# Nanobody substitutions at the G domain of mitochondrial elongation factor Tu

The target is the tr-type G domain of bovine mitochondrial elongation factor Tu.

Target sequence: KPHVNVGTIGHVDHGKTTLTAAITKILAEGGGAKFKKYEEIDNAPEERARGITINAAHVEYSTAARHYAHTDCPGHADYVKNMITGTAPLDGCILVVAANDGPMPQTREHLLLARQIGVEHVVVYVNKADAVQDSEMVELVELEIRELLTEFGYKGEETPIIVGSALCALEQRDPELGLKSVQKLLDAVDTYIPVPT

Starting nanobody, numbered sequentially: DVQLVESGGGLVQAGGSLRLSCAASGFNFDTTVMYWGRQAPGKGREWVSGIAPDGGKAAYASSVKGRFTISRDNAKNTLYLQMNNLKPEDTALYYCAKRVYDEGPSWYWGQGTQVTVSS

The predicted pose of the binder on its target:
Amino acid sequence: KPHVNVGTIGHVDHGKTTLTAAITKILAEGGGAKFKKYEEIDNAPEERARGITINAAHVEYSTAARHYAHTDCPGHADYVKNMITGTAPLDGCILVVAANDGPMPQTREHLLLARQIGVEHVVVYVNKADAVQDSEMVELVELEIRELLTEFGYKGEETPIIVGSALCALEQRDPELGLKSVQKLLDAVDTYIPVPT
Amino acid sequence: DVQLVESGGGLVQAGGSLRLSCAASGFNFDTTVMYWGRQAPGKGREWVSGIAPDGGKAAYASSVKGRFTISRDNAKNTLYLQMNNLKPEDTALYYCAKRVYDEGPSWYWGQGTQVTVSS
Repeated sequence: KPHVNVGTIGHVDHGKTTLTAAITKILAEGGGAKFKKYEEIDNAPEERARGITINAAHVEYSTAARHYAHTDCPGHADYVKNMITGTAPLDGCILVVAANDGPMPQTREHLLLARQIGVEHVVVYVNKADAVQDSEMVELVELEIRELLTEFGYKGEETPIIVGSALCALEQRDPELGLKSVQKLLDAVDTYIPVPT
Repeated sequence: DVQLVESGGGLVQAGGSLRLSCAASGFNFDTTVMYWGRQAPGKGREWVSGIAPDGGKAAYASSVKGRFTISRDNAKNTLYLQMNNLKPEDTALYYCAKRVYDEGPSWYWGQGTQVTVSS
């Protein structure tokens, strides 16, 4: 199977680490990952280059088509350090945006930095959809995300956007927002992010 | 400087109609998703409607869907809310809004225009 490097990006508290845990849980049932609890993901400081410390989690998982090395940086500073130092280069990113907040300042900053360092493919997960009482308004969050992607030179209208709840997936409730949304995300990552050459 | 100035509010009987306007300046209106929100006395703010930059897609809170219509005129930098079949529970201060990416508040809100619906 091809090896692909991916990472979660997005604003703090939008659920990047919860989504990472949900992916590993779902794939662990098929033998494609080792499940990592949320607290196991979030606490691994690493020294990367010349004394720069990066607090990042690295997980590995497999779909039927691919093997993934997935980097999750819980803090904004850790994300910036990781991208600038190049210690975990990415073939593509998963942008996580909480449905109840929409794009936030770090959403913009993370997209801009990803573009500047040459990450050409982004798949979006609109998280926390279970916290939104009025699902009609989620469509506008999707539209804001597409406009933002286009502003930074991504193909906003072609970008896969999946709406769901990583927490629902992790807690095995509301299969449409939970399990099925993460399965759709994995399908989109398998198809939209190219295999490195 | 960003400015959002609402107008068109007033007193209306239940079943009536009003049209709100929001004059926008200080930012690139025609690339910005725009929103209407409202705040009833003693309650928190709630979203009412939003509209895509080109006006091609709009969304509505369930409580107003079918009764309210959001629109925009990008040549005039103006956002509109047509409110039909008004109910007493629509009584609120109505604001237009846009998202802000700077540090501090995430939203820029206008000063609002009062809508009062009598029974």

All structures and binding effects here are computed predictions, and experiments could show something different.

## 1. A52F+K57M+R99L

Predicted binding is far weaker with A52F+K57M+R99L. In the starting nanobody, CDR3 residue R99 pairs with target E144 and hydrogen-bonds to the target backbone at D101 and P103. Leucine can do neither, but the mutant cannot be placed reliably, and the two CDR2 substitutions may share the blame.

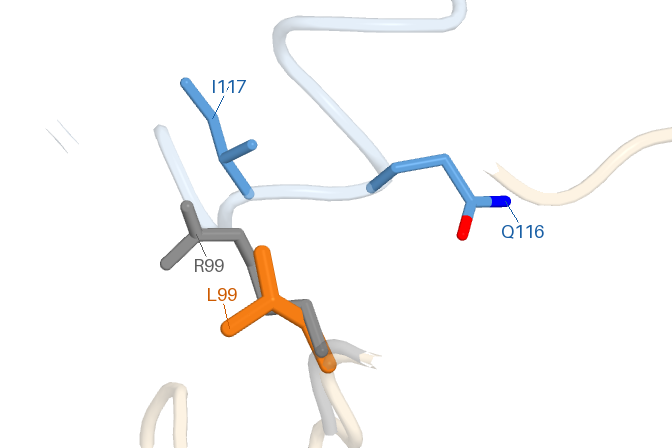
R99L near target Q116 and I117, with the old binder overlaid on the new pose (old side chain gray, new orange, target residues blue). Dashes in these pictures mark polar contacts in a single prediction; the text counts only contacts that most of the models share.

## 2. K57R+R99K+S106T

K57R+R99K+S106T ranks higher and becomes the parent sequence. Where K57 had no stable contact, R57 lies against target L143 and forms a salt bridge with E157. K99 keeps the links to target E144 and P103, while T106 makes no lasting contact. Arginine's longer reach from CDR2 plausibly helps, though its effect is not isolated here.

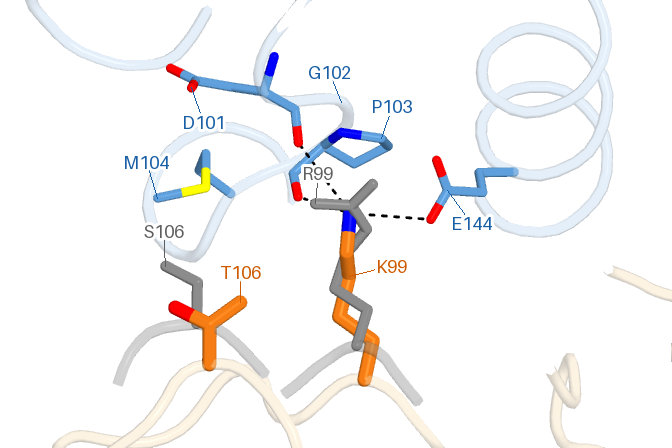
R99K and S106T with target D101, G102, P103, M104 and E144.

## 3. T32K+V33A

T32K+V33A, in CDR1, is expected to hurt. K32 gains a salt bridge to target E147, and the A33 backbone hydrogen-bonds to the same glutamate. However, valine's contact with target L143 disappears, and binder Y35 shifts its hydrogen bond from the side chain of target E144 to its backbone. These exchanges do not clearly explain the decline.

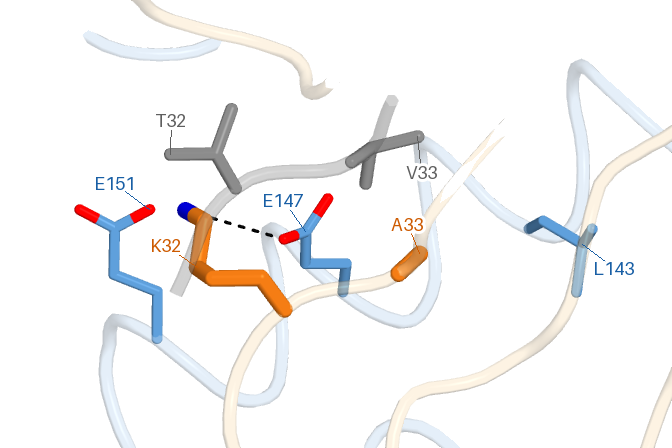
V33A and T32K with target L143, E147 and E151.

## 4. V33T+D54K

V33T+D54K is predicted to be harmless but offers no gain, so the parent sequence stays. T33 only grazes target L143 and E147, where valine rested against both, and CDR2 position 54 remains unengaged with either charge. A new salt bridge from framework K65 to target E139 may offset the looser fit.

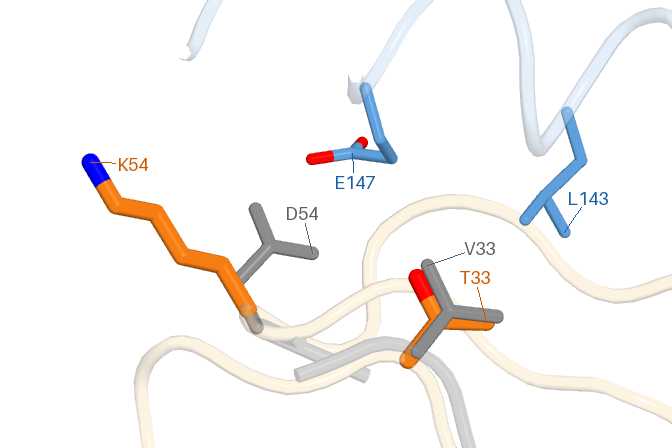
V33T and D54K with target L143 and E147.

## 5. V33T+P105A+T106S

V33T+P105A+T106S ranks lower. T33 now hydrogen-bonds to target E147 but gives up L143. In CDR3, A105 gains contact with target M104, while position 106 stays free. Binder Y35 loses its hydrogen bond to target E144, a possible cost that cannot be assigned to one substitution.

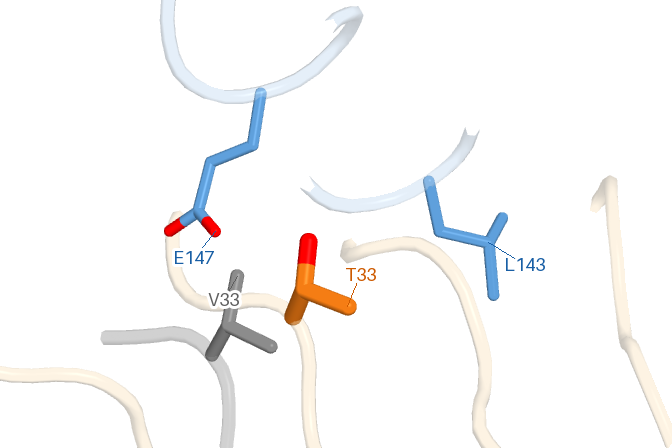
V33T with target L143 and E147.

## 6. T32K+P105A

With T32K+P105A, predicted binding is stronger, and both substitutions are carried forward. Binder A105 settles against target M104, a nonpolar contact that proline did not maintain. K32 only brushes target E147 and E151, although its charge suits that acidic patch. The binder's V33 backbone also gains a hydrogen bond to target E147.

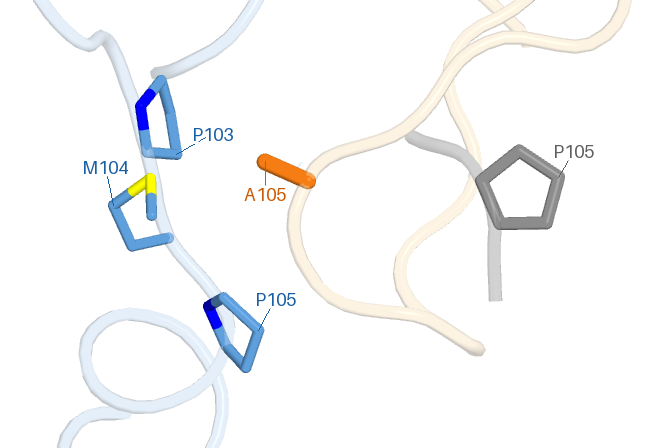
Binder P105A with target P103, M104 and P105, the old binder overlaid on the new pose.

## 7. K99H

K99H alone is predicted to be very harmful. Histidine still hydrogen-bonds to target E144 and the P103 backbone, but lysine's salt bridge is gone. The pose shifts, moving binder V33 from target L143 and E147 toward L140 and E144. Histidine is shorter and mostly neutral, suggesting that this site needs a positive charge with sufficient reach.

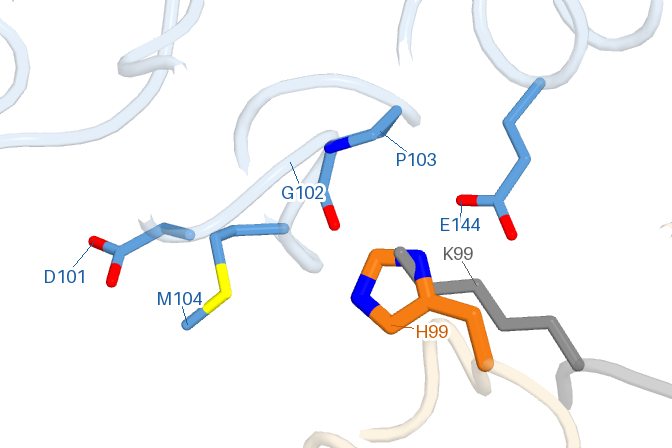
K99H with target D101, G102, P103, M104 and E144.

## 8. M34E+D54R+G104E

M34E+D54R+G104E ranks below the parent sequence. None of the new charges finds a firm partner: E34 makes no stable target contact, R54 skims target E147, T150 and E157, and E104, like glycine, only grazes target P105. Position 34 usually faces a nanobody's core, so burying a glutamate may contribute.

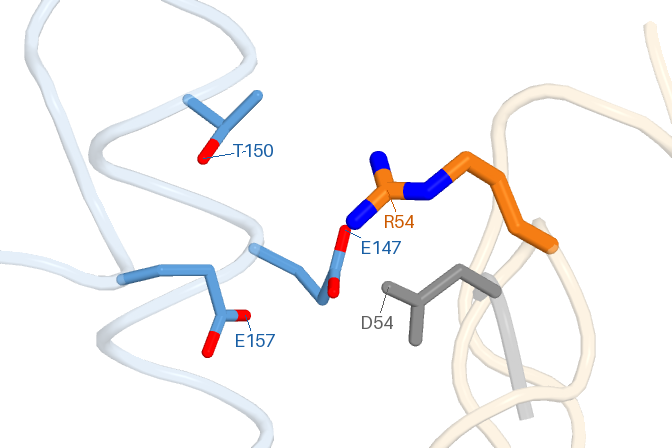
D54R with target E147, T150 and E157.

## 9. A59I+G104A

Predicted binding is weaker with A59I+G104A. In CDR2, A59 fits against target E139 and L140, whereas isoleucine meets E136, E139 and L143. Binder R57 trades target E157 for E139 and E142, and framework S62 loses a backbone hydrogen bond to target D134. Since A104 has no lasting contact, bulk at 59 is the likelier cause, though unproven.

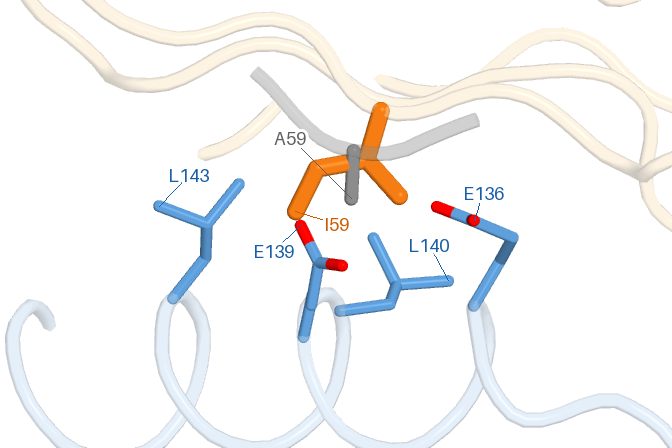
A59I with target E136, E139, L140 and L143.

## 10. V33A

V33A is expected to help slightly and joins the parent sequence. Alanine sheds valine's side-chain contacts but keeps the backbone hydrogen bond to target E147. Binder K32 now forms a salt bridge with that glutamate, and Y35 reaches target L143, perhaps because its smaller neighbour leaves room. This mutant differs from the lower-ranked mutant 3 only by P105A, which supports a benefit from A105 in this background.

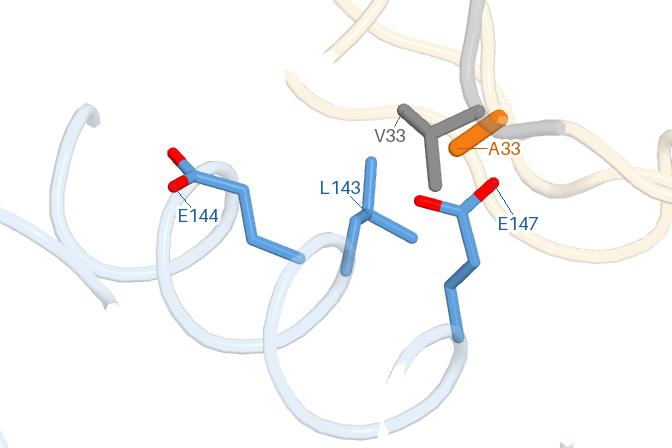
V33A with target L143, E144 and E147.

## 11. R57Y+A59K

R57Y+A59K is predicted to be harmful. Tyrosine retains contact with target L143 but replaces the E157 salt bridge with a hydrogen bond. K59 touches target E139 and L140 as alanine did, gaining no ion pair. Either the lost charge at 57 or the added bulk at 59 could be responsible.

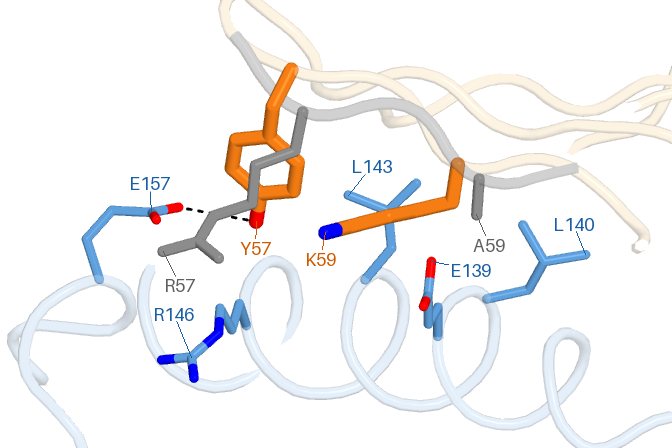
R57Y and A59K with target E139, L140, L143, R146 and E157.

## 12. K32T+K99R+T106S

K32T+K99R+T106S, which restores three starting residues, ranks far lower. T32 cannot keep the salt bridge to target E147, and S106 loses the contact that threonine now makes with target M104. R99 still engages target P103 and E144, but binder Y101 also leaves target M104. A positive charge at 99 appears insufficient without the surrounding fit.

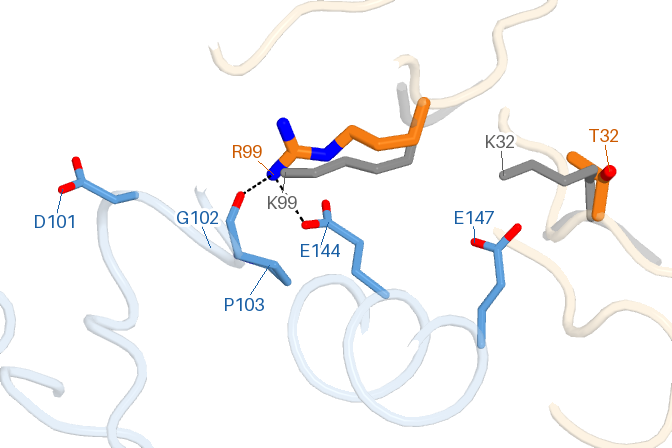
K99R and K32T with target D101, G102, P103, E144 and E147.

## 13. I51E+A58Y

I51E+A58Y leaves predicted binding about the same and is not kept. Before and after, binder position 51 only brushes target L143, and position 58 does likewise with target E139. Such marginal contact probably explains the tolerance of large chemical changes at these CDR2 sites.

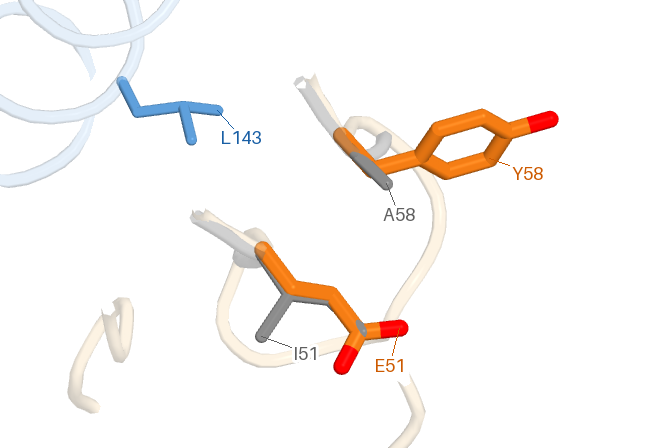
I51E and A58Y with target L143.

## 14. T31N+A33R+R57Y

T31N+A33R+R57Y is expected to hurt badly. No reliable pose emerges, so only the old contacts offer clues. T31 was peripheral, A33 held its backbone close to target E147, and R57 paired with target E157. Crowding by arginine at 33 may compound the loss of that salt bridge.

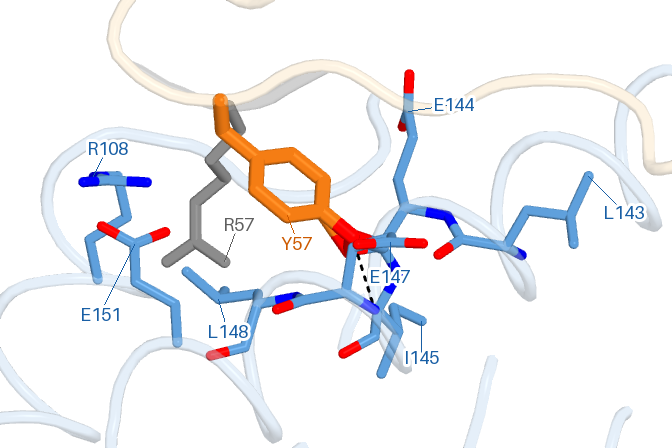
R57Y with target R108, L143, E144, E147 and neighbours, the old binder overlaid on the new pose.

## 15. R57K

R57K ranks slightly lower. Lysine pairs with target E142 instead of E157 and no longer rests against L143 and R146, yet remains near the positive charge of R146. With charge conserved, arginine's small advantage probably comes from its reach and broad guanidinium group.

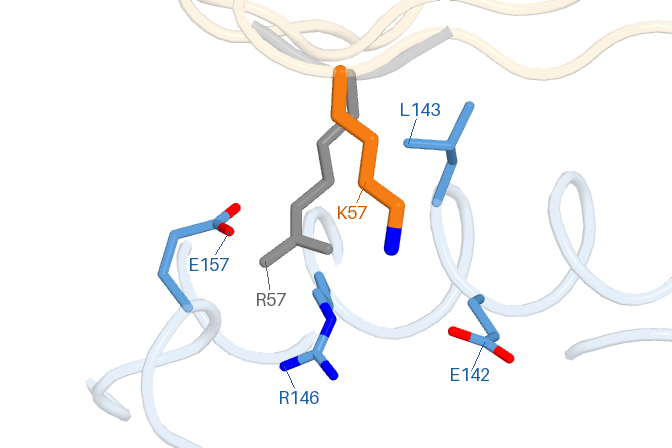
R57K with target E142, L143, R146 and E157.

## 16. K32L+A33I+V100T

Predicted binding is weaker for K32L+A33I+V100T. Isoleucine covers target L143, E144 and E147, but both CDR1 polar links to E147 vanish, as does the hydrogen bond from binder K99 to target P103. Binder position 100 remains unengaged. Added nonpolar contact seems a poor exchange for these polar interactions.

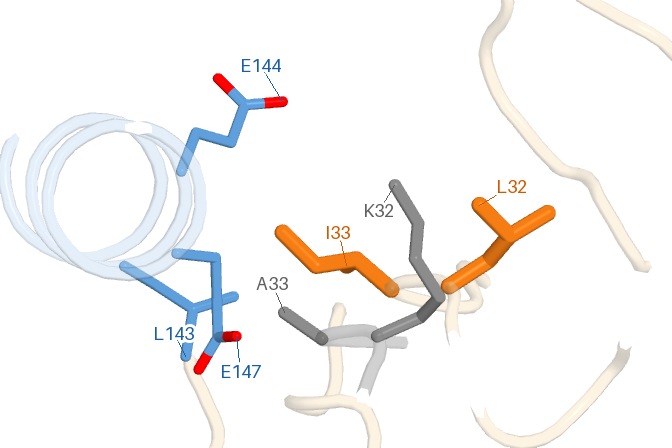
A33I and K32L with target L143, E144 and E147.

## 17. K32P

K32P is predicted to be strongly harmful. Proline loses the salt bridge to target E147 and scarcely reaches that residue. Across the interface, binder Y101 also loses target M104 and P105. Proline's constrained backbone may therefore disturb how the loops sit, beyond the cost of removing a charge.

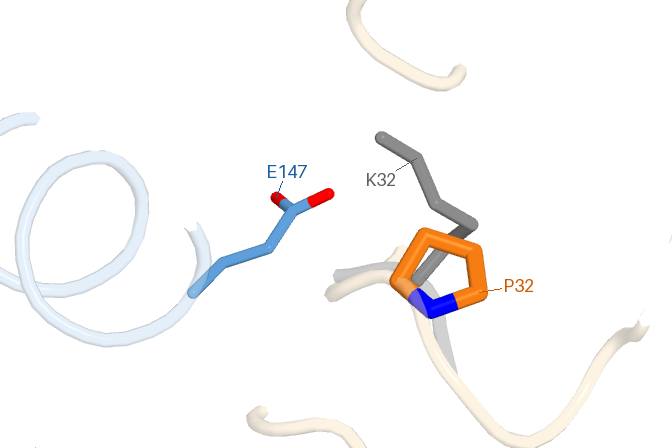
K32P with target E147.

## The final design and what this target wants

The best design is mutant 10, which carries T32K+V33A+K57R+R99K+P105A+S106T, has a confidently modelled interface and ranks far above the start.

Final sequence: DVQLVESGGGLVQAGGSLRLSCAASGFNFDTKAMYWGRQAPGKGREWVSGIAPDGGRAAYASSVKGRFTISRDNAKNTLYLQMNNLKPEDTALYYCAKKVYDEGATWYWGQGTQVTVSS

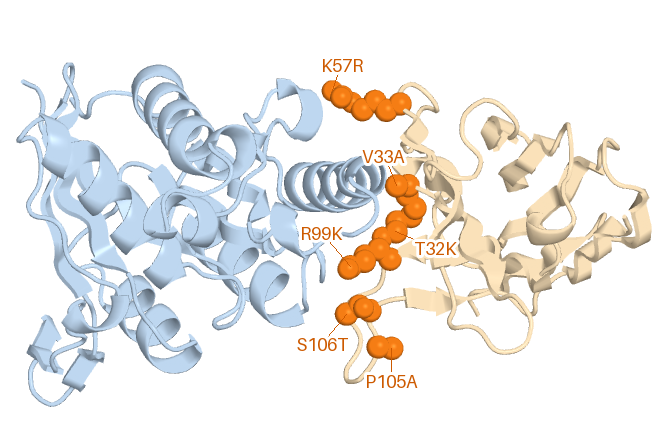
The final complex, with the target pale blue, the binder pale orange and side chains that differ from the start as orange spheres.

The predictions favor a positive side chain from each CDR facing the target's helical glutamates: K32 at E147, R57 at E157 and K99 at E144. They also favor small residues at binder positions 33 and 59, while binder Y35 and W47 cover the hydrophobic patch around target L140.

At the target's M104 loop, the predictions favor binder A105, alongside the aromatic Y101 and T106, although threonine's contribution is never isolated. Framework S62 and K65 supply polar contacts to target D134 and E136.

The clearest things to avoid are proline at 32 and loss of the positive charge at 99. Bulk at 33 or 59 and tyrosine at 57 also look unfavorable, though that evidence comes only from combined substitutions.